A glutamine projects from a β-strand of the beta-lactamase inhibitor (BLIP) from Gallaecimonas, where the heavy chain (HC) and light chain (LC) of an antibody Fv meet the target together. The structures and binding outcomes that follow all come from computation, and none is an experimental measurement.

The target sequence, possibly a single domain of the protein: MKRWILPFALMAALAGCSKVTLENYDKLSVGMKKADVEALLGKADSCGDAVLKAQSCQWKSGDKTITVQFLGDTVAVYSRAGF

The starting Fv: VH: EVKLEESGGGLVQPGGSMKLSCAASGFTFSEFFMDWVRQSPEKGLEWVAEIDTKSENYAIHYAESVKGRFTVSRDDSKSSVYLQMNSLRAEDTGIYYCSGAIFAYWGQGTLVTVSA VL: QVVLTQSPGIMSASPGEKVTITCSASSSVYRIYWFQQKPGTSPKLWIYSTSYLVSGVPARFRGSGSGTSYSLTISRMEAEDAATYYCQQIGEDSVTFGGGTKLEIK

Folding the sequences together gives this model.
């Protein structure tokens, strides 16, 4: 009975939920707005303190990390690790 | 591609004046504060001036060593930042860089030589 | 005004050696930026917000620290890492750089 409750489509949907991808990273640009970054990558997993309008935020999936430094709501620097 | 290009450097006598320009492209210039940084063998990298965005009322800050002698300005319609330098001294000699996007981008620099 | 003191001023390292460059602040700062400069070129942002590597910076680089004490570490020196490294802080009304550390390959 329980061996039949795990359809293949459910497992594929879970695997496809991460937005921390090289394709999405390549869509980032300097000057992009924070709202557009969140539309692309989802809500940040963590953000540091906003000091003097500068704040760095991270998106993580496993060992993959995308980091963005904002000035106010505007992307200034971004980088990736673990891809 | 982001580019910053400084111009206007050269030889000038002590007490003279000079105006530097920096033209920017490849990023949303008007959204970032812009800075001037100079470099010499004696002092290394030395921050000179900063001008903020329109939303910050173009707030300006200077290093103490240049206050009253230098004026920074920007023209967002031309994606350009400027440095007016007056009452120049030998200690102002160096390579002058403009920098943007929280110092992520730098131009190649323009040489200013203040010598009798 | 925050003064940044880098140590050492000059150092040499053999290939494969661990390198540590320090940046001391005269008062507490929130974060440090690191720049690499090779002769005849402009400074390049290398590490931002204390610990994040700029794209293309080798994973052997690490930035760390808090308060008044910060460091740049290279886990295994390579010839291409020979350069001058500057630390920087950004304050409310001023920006300051450290005096630089010239790193040479033996």
């Amino acid at each position: 009975m329980k061996r039949w409750i795990l359809p293949f489509a459910l497992m594929a949907a879970l695997a496809g939920c991460s937005k921390v991808t090289l394709e999405n990273y390549d869509k980032l640009s300097v000057g992009m707005k924070k709202a557009d970054v969140e539309a692309l990558l989802g809500k940040a997993d963590s953000c540091g303190d906003a000091v003097l309008k500068a704040q760095s935020c991270q998106w993580k999936s496993g060992d993959k990390t995308i980091t963005v430094q904002f000035l106010g709501d505007t992307v200034a620097v971004y980088s990736r690790a673990g891809f | 591609e982001v580019k910053l290009e400084e111009s206007g450097g050269g030889l000038v006598q002590p007490g003279g004046s000079m105006k530097l320009s920096c033209a920017a492209s490849g990023f949303t210039f008007s959204e970032f504060f812009m800075d001037w940084v100079r470099q010499s063998p004696e002092k290394g990298l030395e921050w000179v001036a900063e001008i903020d965005t329109k939303s910050e009322n173009y707030a300006i800050h200077y290093a103490e060593s240049v206050k009253g002698r230098f004026t920074v300005s920007r023209d967002d319609s031309k994606s350009s930042v400027y440095l007016q330098m007056n009452s120049l001294r030998a200690e102002d000699t160096g390579i002058y860089y403009c920098s943007g996007a929280i110092f992520a981008y730098w131009g190649q620099g323009t040489l200013v030589t203040v010598s009798a | 005004q925050v003064v940044l003191t880098q140590s050492p001023g000059i150092m040499s390292a053999s290939p494969g050696e661990k390198v540590t460059i320090t940046c001391s602040a005269s008062s507490s700062v929130y974060r440090i930026y690191w720049f690499q400069q090779k002769p005849g070129t402009s400074p390049k942002l290398w590490i931002y917000s204390t610990s994040y590597l700029v794209s293309g910076v080798p994973a052997r680089f690490r930035g760390s620290g808090s308060g008044t004490s910060y460091s740049l570490t290279i886990s295994r020196m390579e010839a291409e890492d020979a350069a001058t490294y500057y630390c920087q802080q950004i304050g409310e009304d001023s920006v300051t750089f450290g005096g630089g550390t010239k790193l040479e390959i033996k």

Numbering runs sequentially along each chain and follows no antibody convention. Binder residues are marked HC or LC, and unmarked residues belong to the target.

In the starting design, the HC covers a largely nonpolar patch around Val30, Leu71 and Ala76, with acidic side chains reaching Lys33 and Lys53. The LC lies across the strand residues Ser56, Thr67, Gln69 and Ser79 and the loop from Asp49 to Leu52. This design is the first running best, and each mutant is built from the running best and compared with it.

## Mutant 1: LC position 49

LC Ser49Tyr is predicted to be strongly deleterious. The serine, in CDR-L2, only grazes Ser56 and Gln69, and with tyrosine the Fv cannot be placed reliably on the target. A small residue so near the strands probably occupies a space too tight for a ring.

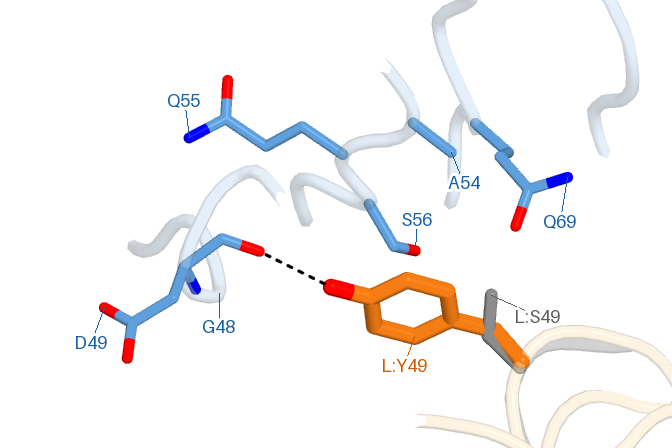
LC Ser49Tyr is shown near Ser56 and Gln69, with the old side chain gray, the new one orange and target residues blue. Throughout, dashed lines are the polar contacts of just the one model drawn; the text follows the consensus of the predictions, so the two can differ.

## Mutant 2: CDR-H1 and CDR-L3

With HC Glu31Asn, HC Phe32Leu and LC Glu92Tyr, the modelled interface deteriorates sharply. HC Asn31 trades a salt bridge with Lys33 for a hydrogen bond to the Gly31 backbone. HC Phe32 spans Val30, Gly31, Leu71, Thr74, Val75 and Ala76, whereas leucine keeps only Gly31 and Thr74. LC Tyr92 rests against Leu52 as the glutamate does. Lost nonpolar coverage is a plausible cause, though no mutation is isolated.

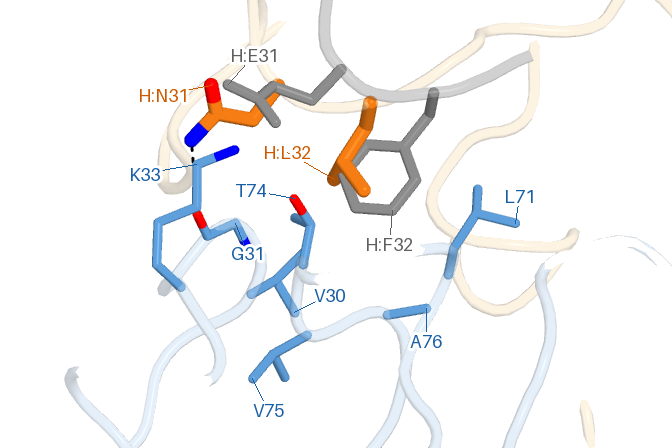
HC Phe32Leu and HC Glu31Asn are shown with Val30, Gly31, Lys33, Leu71 and Thr74.

## Mutant 3: HC acids and CDR-L3

Combining HC Glu31Tyr, HC Asp52Asn and LC Ile90Leu is expected to reduce affinity greatly. The HC mutations remove the charges that pair with Lys33 and Lys53, respectively, while LC Ile90 only brushes Leu52. No dependable binding mode emerges, so the individual effects cannot be traced.

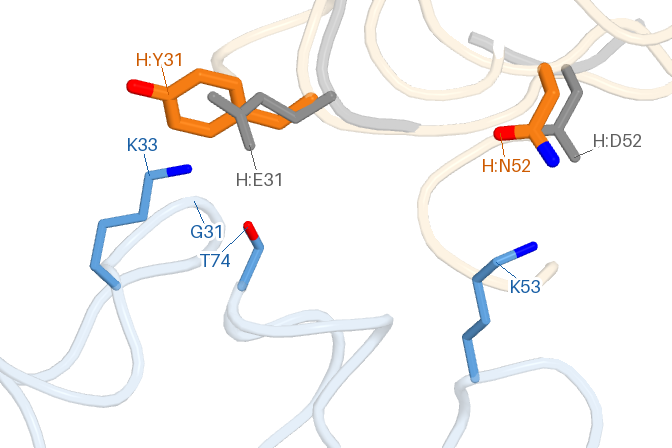
HC Glu31Tyr and HC Asp52Asn are shown with Lys33, Lys53 and Thr74.

## Mutant 4: HC position 32

HC Phe32Met underperforms in silico. Methionine faces the same residues as phenylalanine but makes only glancing contact, and nearby HC Thr28 and HC Glu31 slip away from Gly31 and Thr74. Hydrophobicity alone seems insufficient here, since a flexible chain lacks the broad face of a ring.

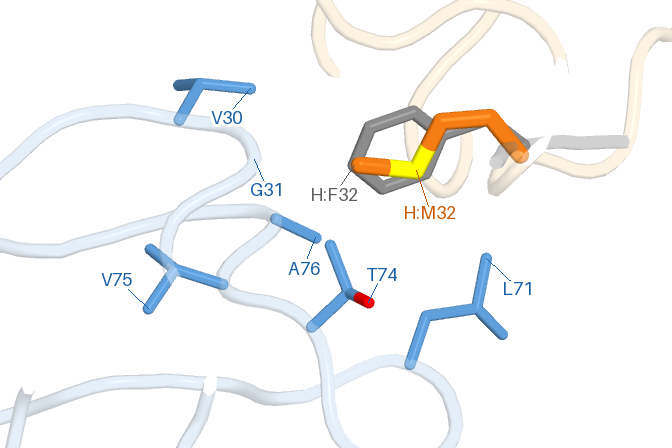
HC Phe32Met is shown with Val30, Gly31, Leu71, Thr74, Val75 and Ala76.

## Mutant 5: CDR-H3 and LC tyrosines

HC Ala104Leu, LC Tyr33Ser and LC Tyr48Leu together are predicted to be very harmful, leaving the Fv's placement uncertain. LC Tyr33 normally hydrogen-bonds to Gln69. The framework residue LC Tyr48 lies against Thr67, Gln69, Val77 and Ser79, and hydrogen-bonds to Ser79 and the Thr67 backbone. Serine probably falls short, leucine lacks a hydroxyl, and added bulk at HC position 104 may crowd Ala76 and Val77.

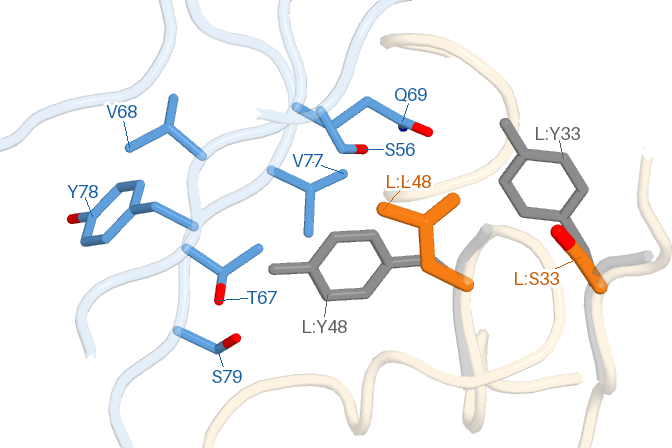
LC Tyr48Leu and LC Tyr33Ser, laid onto the earlier design's pose, are shown with Thr67, Gln69, Val77 and Ser79.

## Mutant 6: LC position 52

The modelled interface deteriorates severely with LC Tyr52Asp. The tyrosine in CDR-L2 covers Ser56, Gln58 and Thr67, while the mutant finds no convincing orientation. These target residues are polar but uncharged, so aspartate probably sacrifices the ring's coverage and brings a charge with no partner.

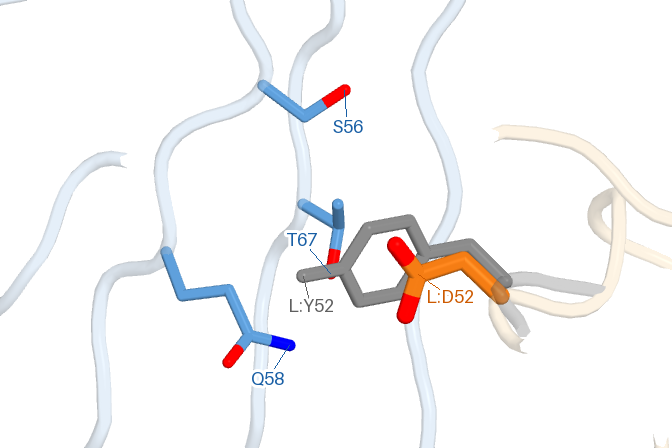
LC Tyr52Asp, laid onto the earlier design's pose, is shown with Ser56, Gln58 and Thr67.

## Mutant 7: LC position 31

LC Arg31Tyr is expected to enhance affinity. The arginine in CDR-L1 hydrogen-bonds to the backbone of Asp49, Val51 and Ala54. Tyrosine keeps only the Asp49 bond but lays its ring against Val51. A fairly rigid side chain offering both a donor and a nonpolar face may suit this loop better, even though some contacts elsewhere fade, including the bond from LC Ser55 to Tyr25. This mutant becomes the running best.

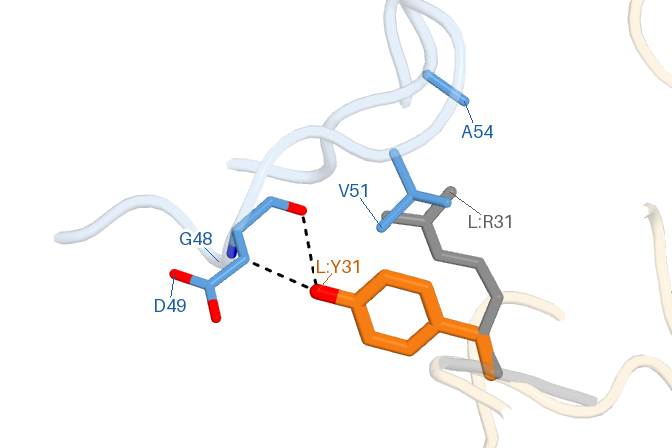
LC Arg31Tyr is shown with Gly48, Asp49, Val51 and Ala54.

## Mutant 8: HC position 101

HC Ala101Trp underperforms badly in silico. The alanine in CDR-H3 sits against Ala76, but tryptophan meets Ala54 and Leu71 instead. The indole is probably too large for the original niche, and its new contacts do not compensate.

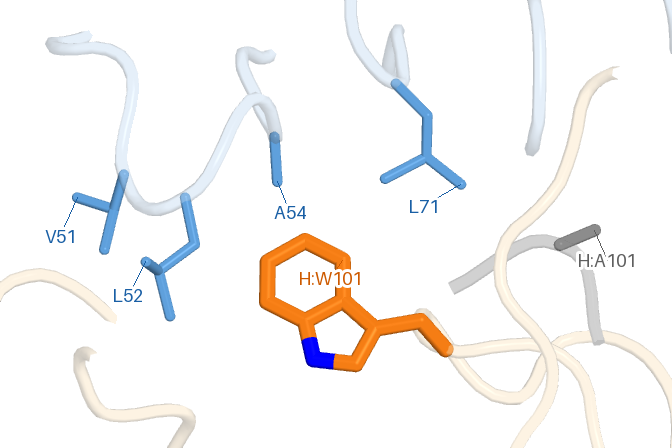
HC Ala101Trp is shown with Ala54 and Leu71, with the old binder laid onto the new pose.

## Mutant 9: LC position 31

LC Tyr31Phe is predicted to be deleterious. The ring still meets Val51, but the hydrogen bond to the Asp49 backbone disappears, and regaining the bond from LC Ser55 to Tyr25 does not make up for it. Since the side chains differ only by a hydroxyl, that group appears to matter alongside the ring.

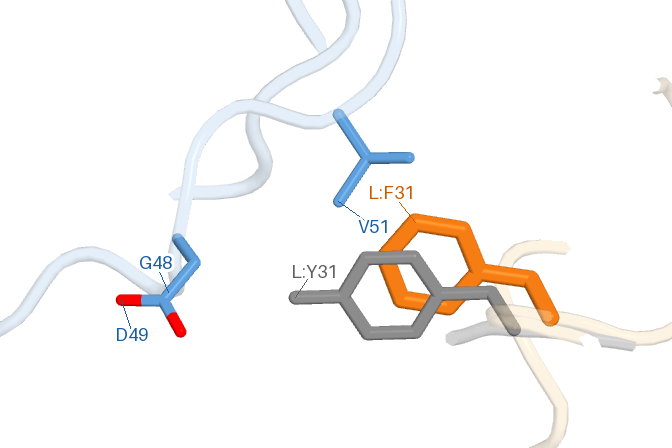
LC Tyr31Phe is shown with Gly48, Asp49 and Val51.

## Mutant 10: HC position 33

With HC Phe33Tyr, the modelled interface improves. Both rings lean on Leu71, and the hydroxyl gains no evident target partner. HC Phe27 now reaches Val30, hinting at a small shift in CDR-H1, but the contacts do not fully explain the gain. HC Tyr33 joins LC Tyr31 in the running best.

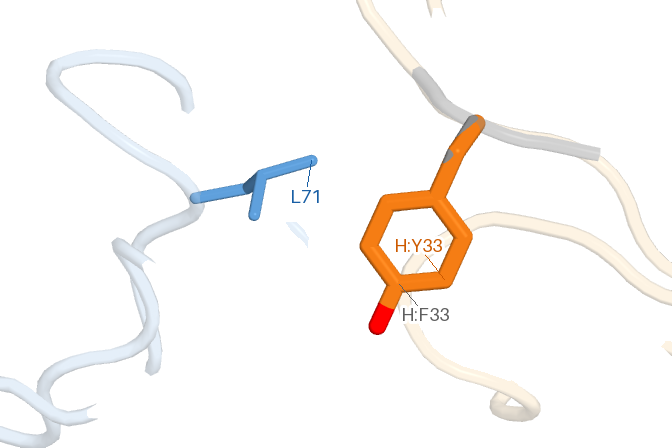
HC Phe33Tyr is shown beside Leu71.

## Mutant 11: CDR-H1 and CDR-L1

The combination of HC Thr28Ile, HC Phe32Tyr and LC Tyr30Arg is expected to reduce affinity. HC position 28 stays in marginal contact with Gly31. HC Tyr32 hydrogen-bonds to the backbone of Gly31 and Val75, and LC Arg30 adds a salt bridge with Asp49 while keeping Val51. However, both HC position 32 and HC Phe27 lose Val30. The new polar bonds may not repay the lost packing and the cost of shedding water.

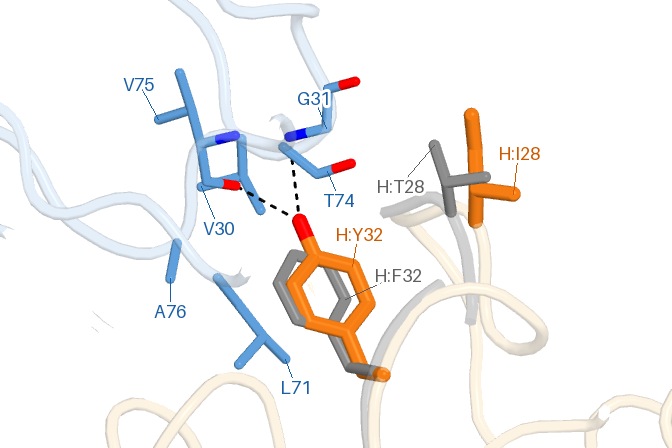
HC Phe32Tyr and HC Thr28Ile are shown with Val30, Gly31, Leu71 and Val75.

## Mutant 12: HC position 102

HC Ile102Ala is predicted to be harmful. The isoleucine in CDR-H3 touches Gln69, Leu71 and Ala76, and alanine retains only Leu71. Contacts with Val30, Thr74 and Lys53 also drop away elsewhere, so the cost may partly reflect a looser HC fit in this setting.

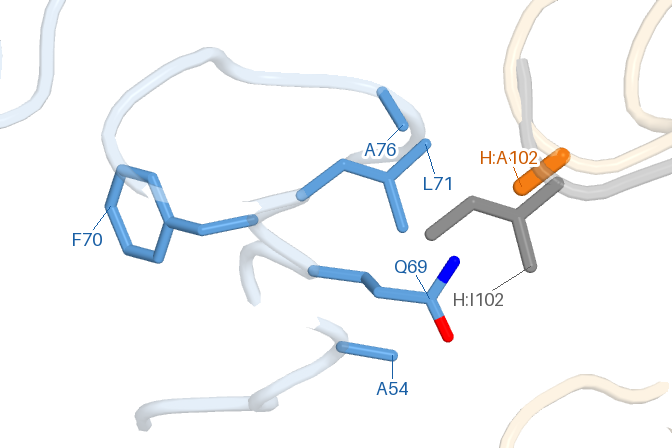
HC Ile102Ala is shown with Gln69, Leu71 and Ala76.

## Mutant 13: Around Gln69

HC Ile102Trp, LC Tyr33Gln and LC Tyr48Met together are predicted to be highly deleterious, and no trustworthy complex results. All the original residues contact Gln69. Tryptophan may crowd it, glutamine may miss the hydrogen bond made by LC Tyr33, and methionine cannot replace the hydroxyl of LC Tyr48. Their shares of the loss are unknown.

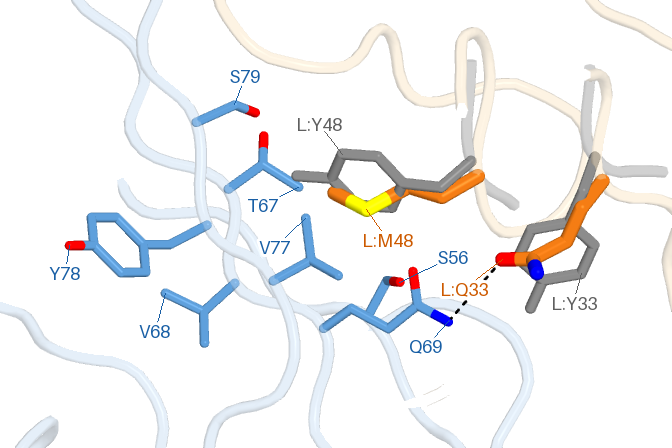
LC Tyr48Met and LC Tyr33Gln are shown with Thr67, Gln69, Val77 and Ser79.

## Mutant 14: CDR-H1, CDR-H3 and CDR-L2

A mutant bearing HC Glu31Lys, HC Ala101Val and LC Tyr52Phe outperforms the running best in silico. HC Lys31 gives up the salt bridge with Lys33 but stays against Thr74. HC Val101 keeps Ala76 and adds Val30, a modest enlargement that seems to fit where tryptophan does not. LC Phe52 preserves the contacts with Ser56, Gln58 and Thr67, suggesting that the ring is what counts there. No single mutation can be credited, and all three pass into the running best.

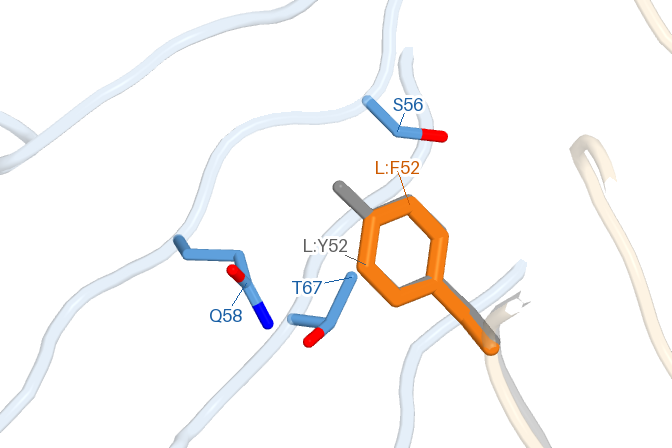
LC Tyr52Phe is shown with Ser56, Gln58 and Thr67.

## Mutant 15: HC position 102

In this new background, HC Ile102Ala is predicted to be neutral. Alanine again keeps Leu71 and loses Gln69 and Ala76, and a hydrogen bond from LC Ser49 to Gln69 also goes. This time HC Glu56 gains contact with Lys53, and neighboring HC Val101 may cushion the loss at Ala76. The same mutation can evidently cost less in different surroundings. The running best keeps its isoleucine.

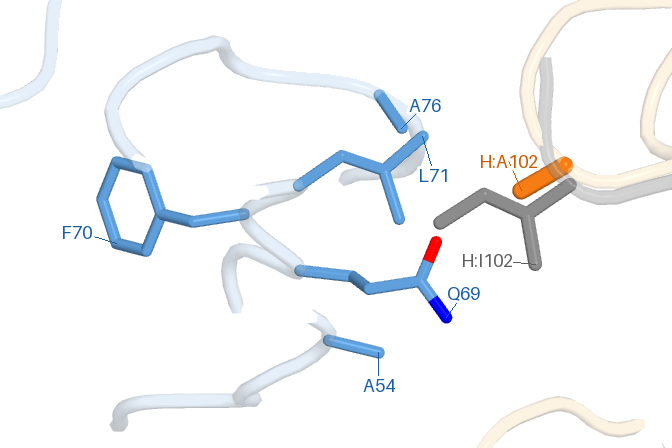
HC Ile102Ala is shown with Ala54, Gln69, Leu71 and Ala76.

## Mutant 16: CDR-H1, CDR-L1 and CDR-L3

The modelled interface deteriorates with HC Lys31Arg, LC Tyr31Gly and LC Ile90Phe. HC Arg31 brings its positive charge close to Lys33, LC Gly31 abandons Asp49 and Val51, and LC Phe90 still only skims Leu52. LC Tyr48 also loses its bond to the Thr67 backbone. Repulsion and the missing tyrosine could each contribute.

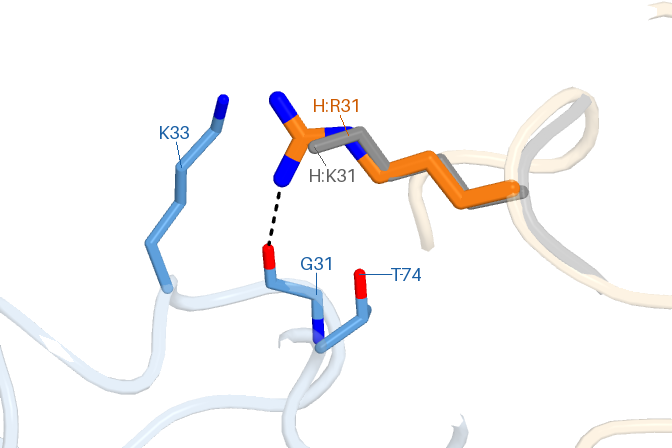
HC Lys31Arg is shown with Gly31, Lys33 and Thr74.

## Mutant 17: LC position 48

LC Tyr48Ile is expected to reduce affinity substantially. Isoleucine still touches Gln69 and Val77, but loses Thr67 and the hydrogen bond to Ser79. This single mutation suggests that the strands need tyrosine's reach and hydroxyl, consistent with the leucine and methionine in mutants 5 and 13.

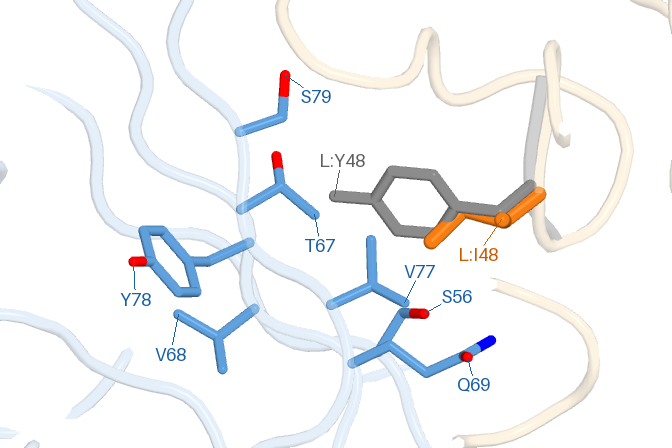
LC Tyr48Ile is shown with Thr67, Gln69, Val77 and Ser79.

## Mutant 18: HC position 32

HC Phe32Trp is predicted to be harmful. Tryptophan keeps Leu71, Thr74 and Ala76 and adds Val75, but leaves Val30 and Gly31. HC Phe27 and HC Val101 lose Val30 as well. The larger ring may push the binder off that loop, and every replacement tried here weakens the contact with Val30.

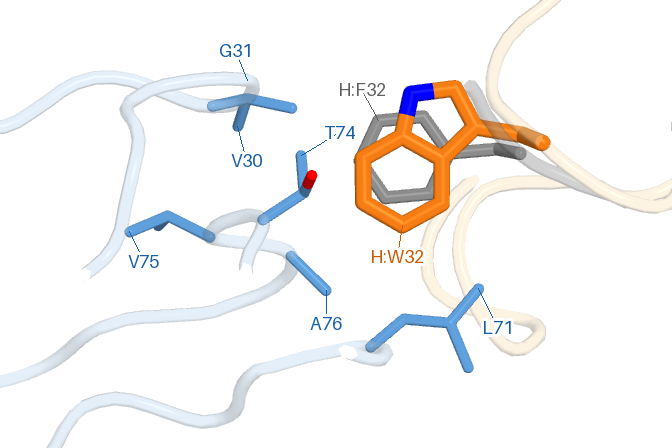
HC Phe32Trp is shown with Val30, Gly31, Leu71, Thr74, Val75 and Ala76.

## What the predictions favor

The overall best is mutant 14, which carries HC Glu31Lys, HC Phe33Tyr, HC Ala101Val, LC Arg31Tyr and LC Tyr52Phe. It far outperforms the starting design in silico, and its interface is predicted with confidence.

Its sequence: VH: EVKLEESGGGLVQPGGSMKLSCAASGFTFSKFYMDWVRQSPEKGLEWVAEIDTKSENYAIHYAESVKGRFTVSRDDSKSSVYLQMNSLRAEDTGIYYCSGVIFAYWGQGTLVTVSA VL: QVVLTQSPGIMSASPGEKVTITCSASSSVYYIYWFQQKPGTSPKLWIYSTSFLVSGVPARFRGSGSGTSYSLTISRMEAEDAATYYCQQIGEDSVTFGGGTKLEIK

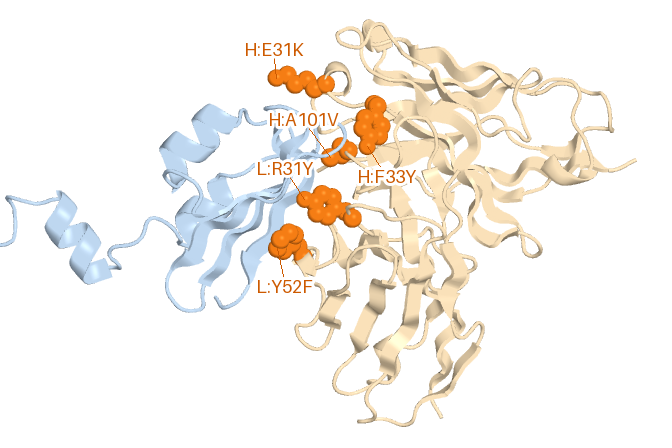
The final complex is shown with the target pale blue, the binder pale orange and the side chains that differ from the start as orange spheres.

Over Val30, Leu71 and Ala76, the predictions favor well-fitted side chains: phenylalanine at HC position 32, tyrosine at HC 33 and a small nonpolar residue such as valine at HC 101. Isoleucine at HC 102 fits, although its importance depends on context. HC Glu56 pairs with Lys53 in the best design, while the salt bridge to Lys33 appears dispensable.

Across the strands, they favor tyrosine at LC 48 for Thr67 and Ser79, a small serine at LC 49 and an aromatic ring at LC 52. LC Tyr33 bonds to Gln69 and is reasonable to keep, though it is never changed alone. At the target loop, tyrosine at LC 31 supplies both a ring for Val51 and a donor for the Asp49 backbone.

The changes to avoid are large rings at LC 49 or HC 101, aspartate at LC 52, loss of the hydroxyl at LC 31, aliphatic replacements for LC Tyr48, and substitutions at HC 32 that give up Val30.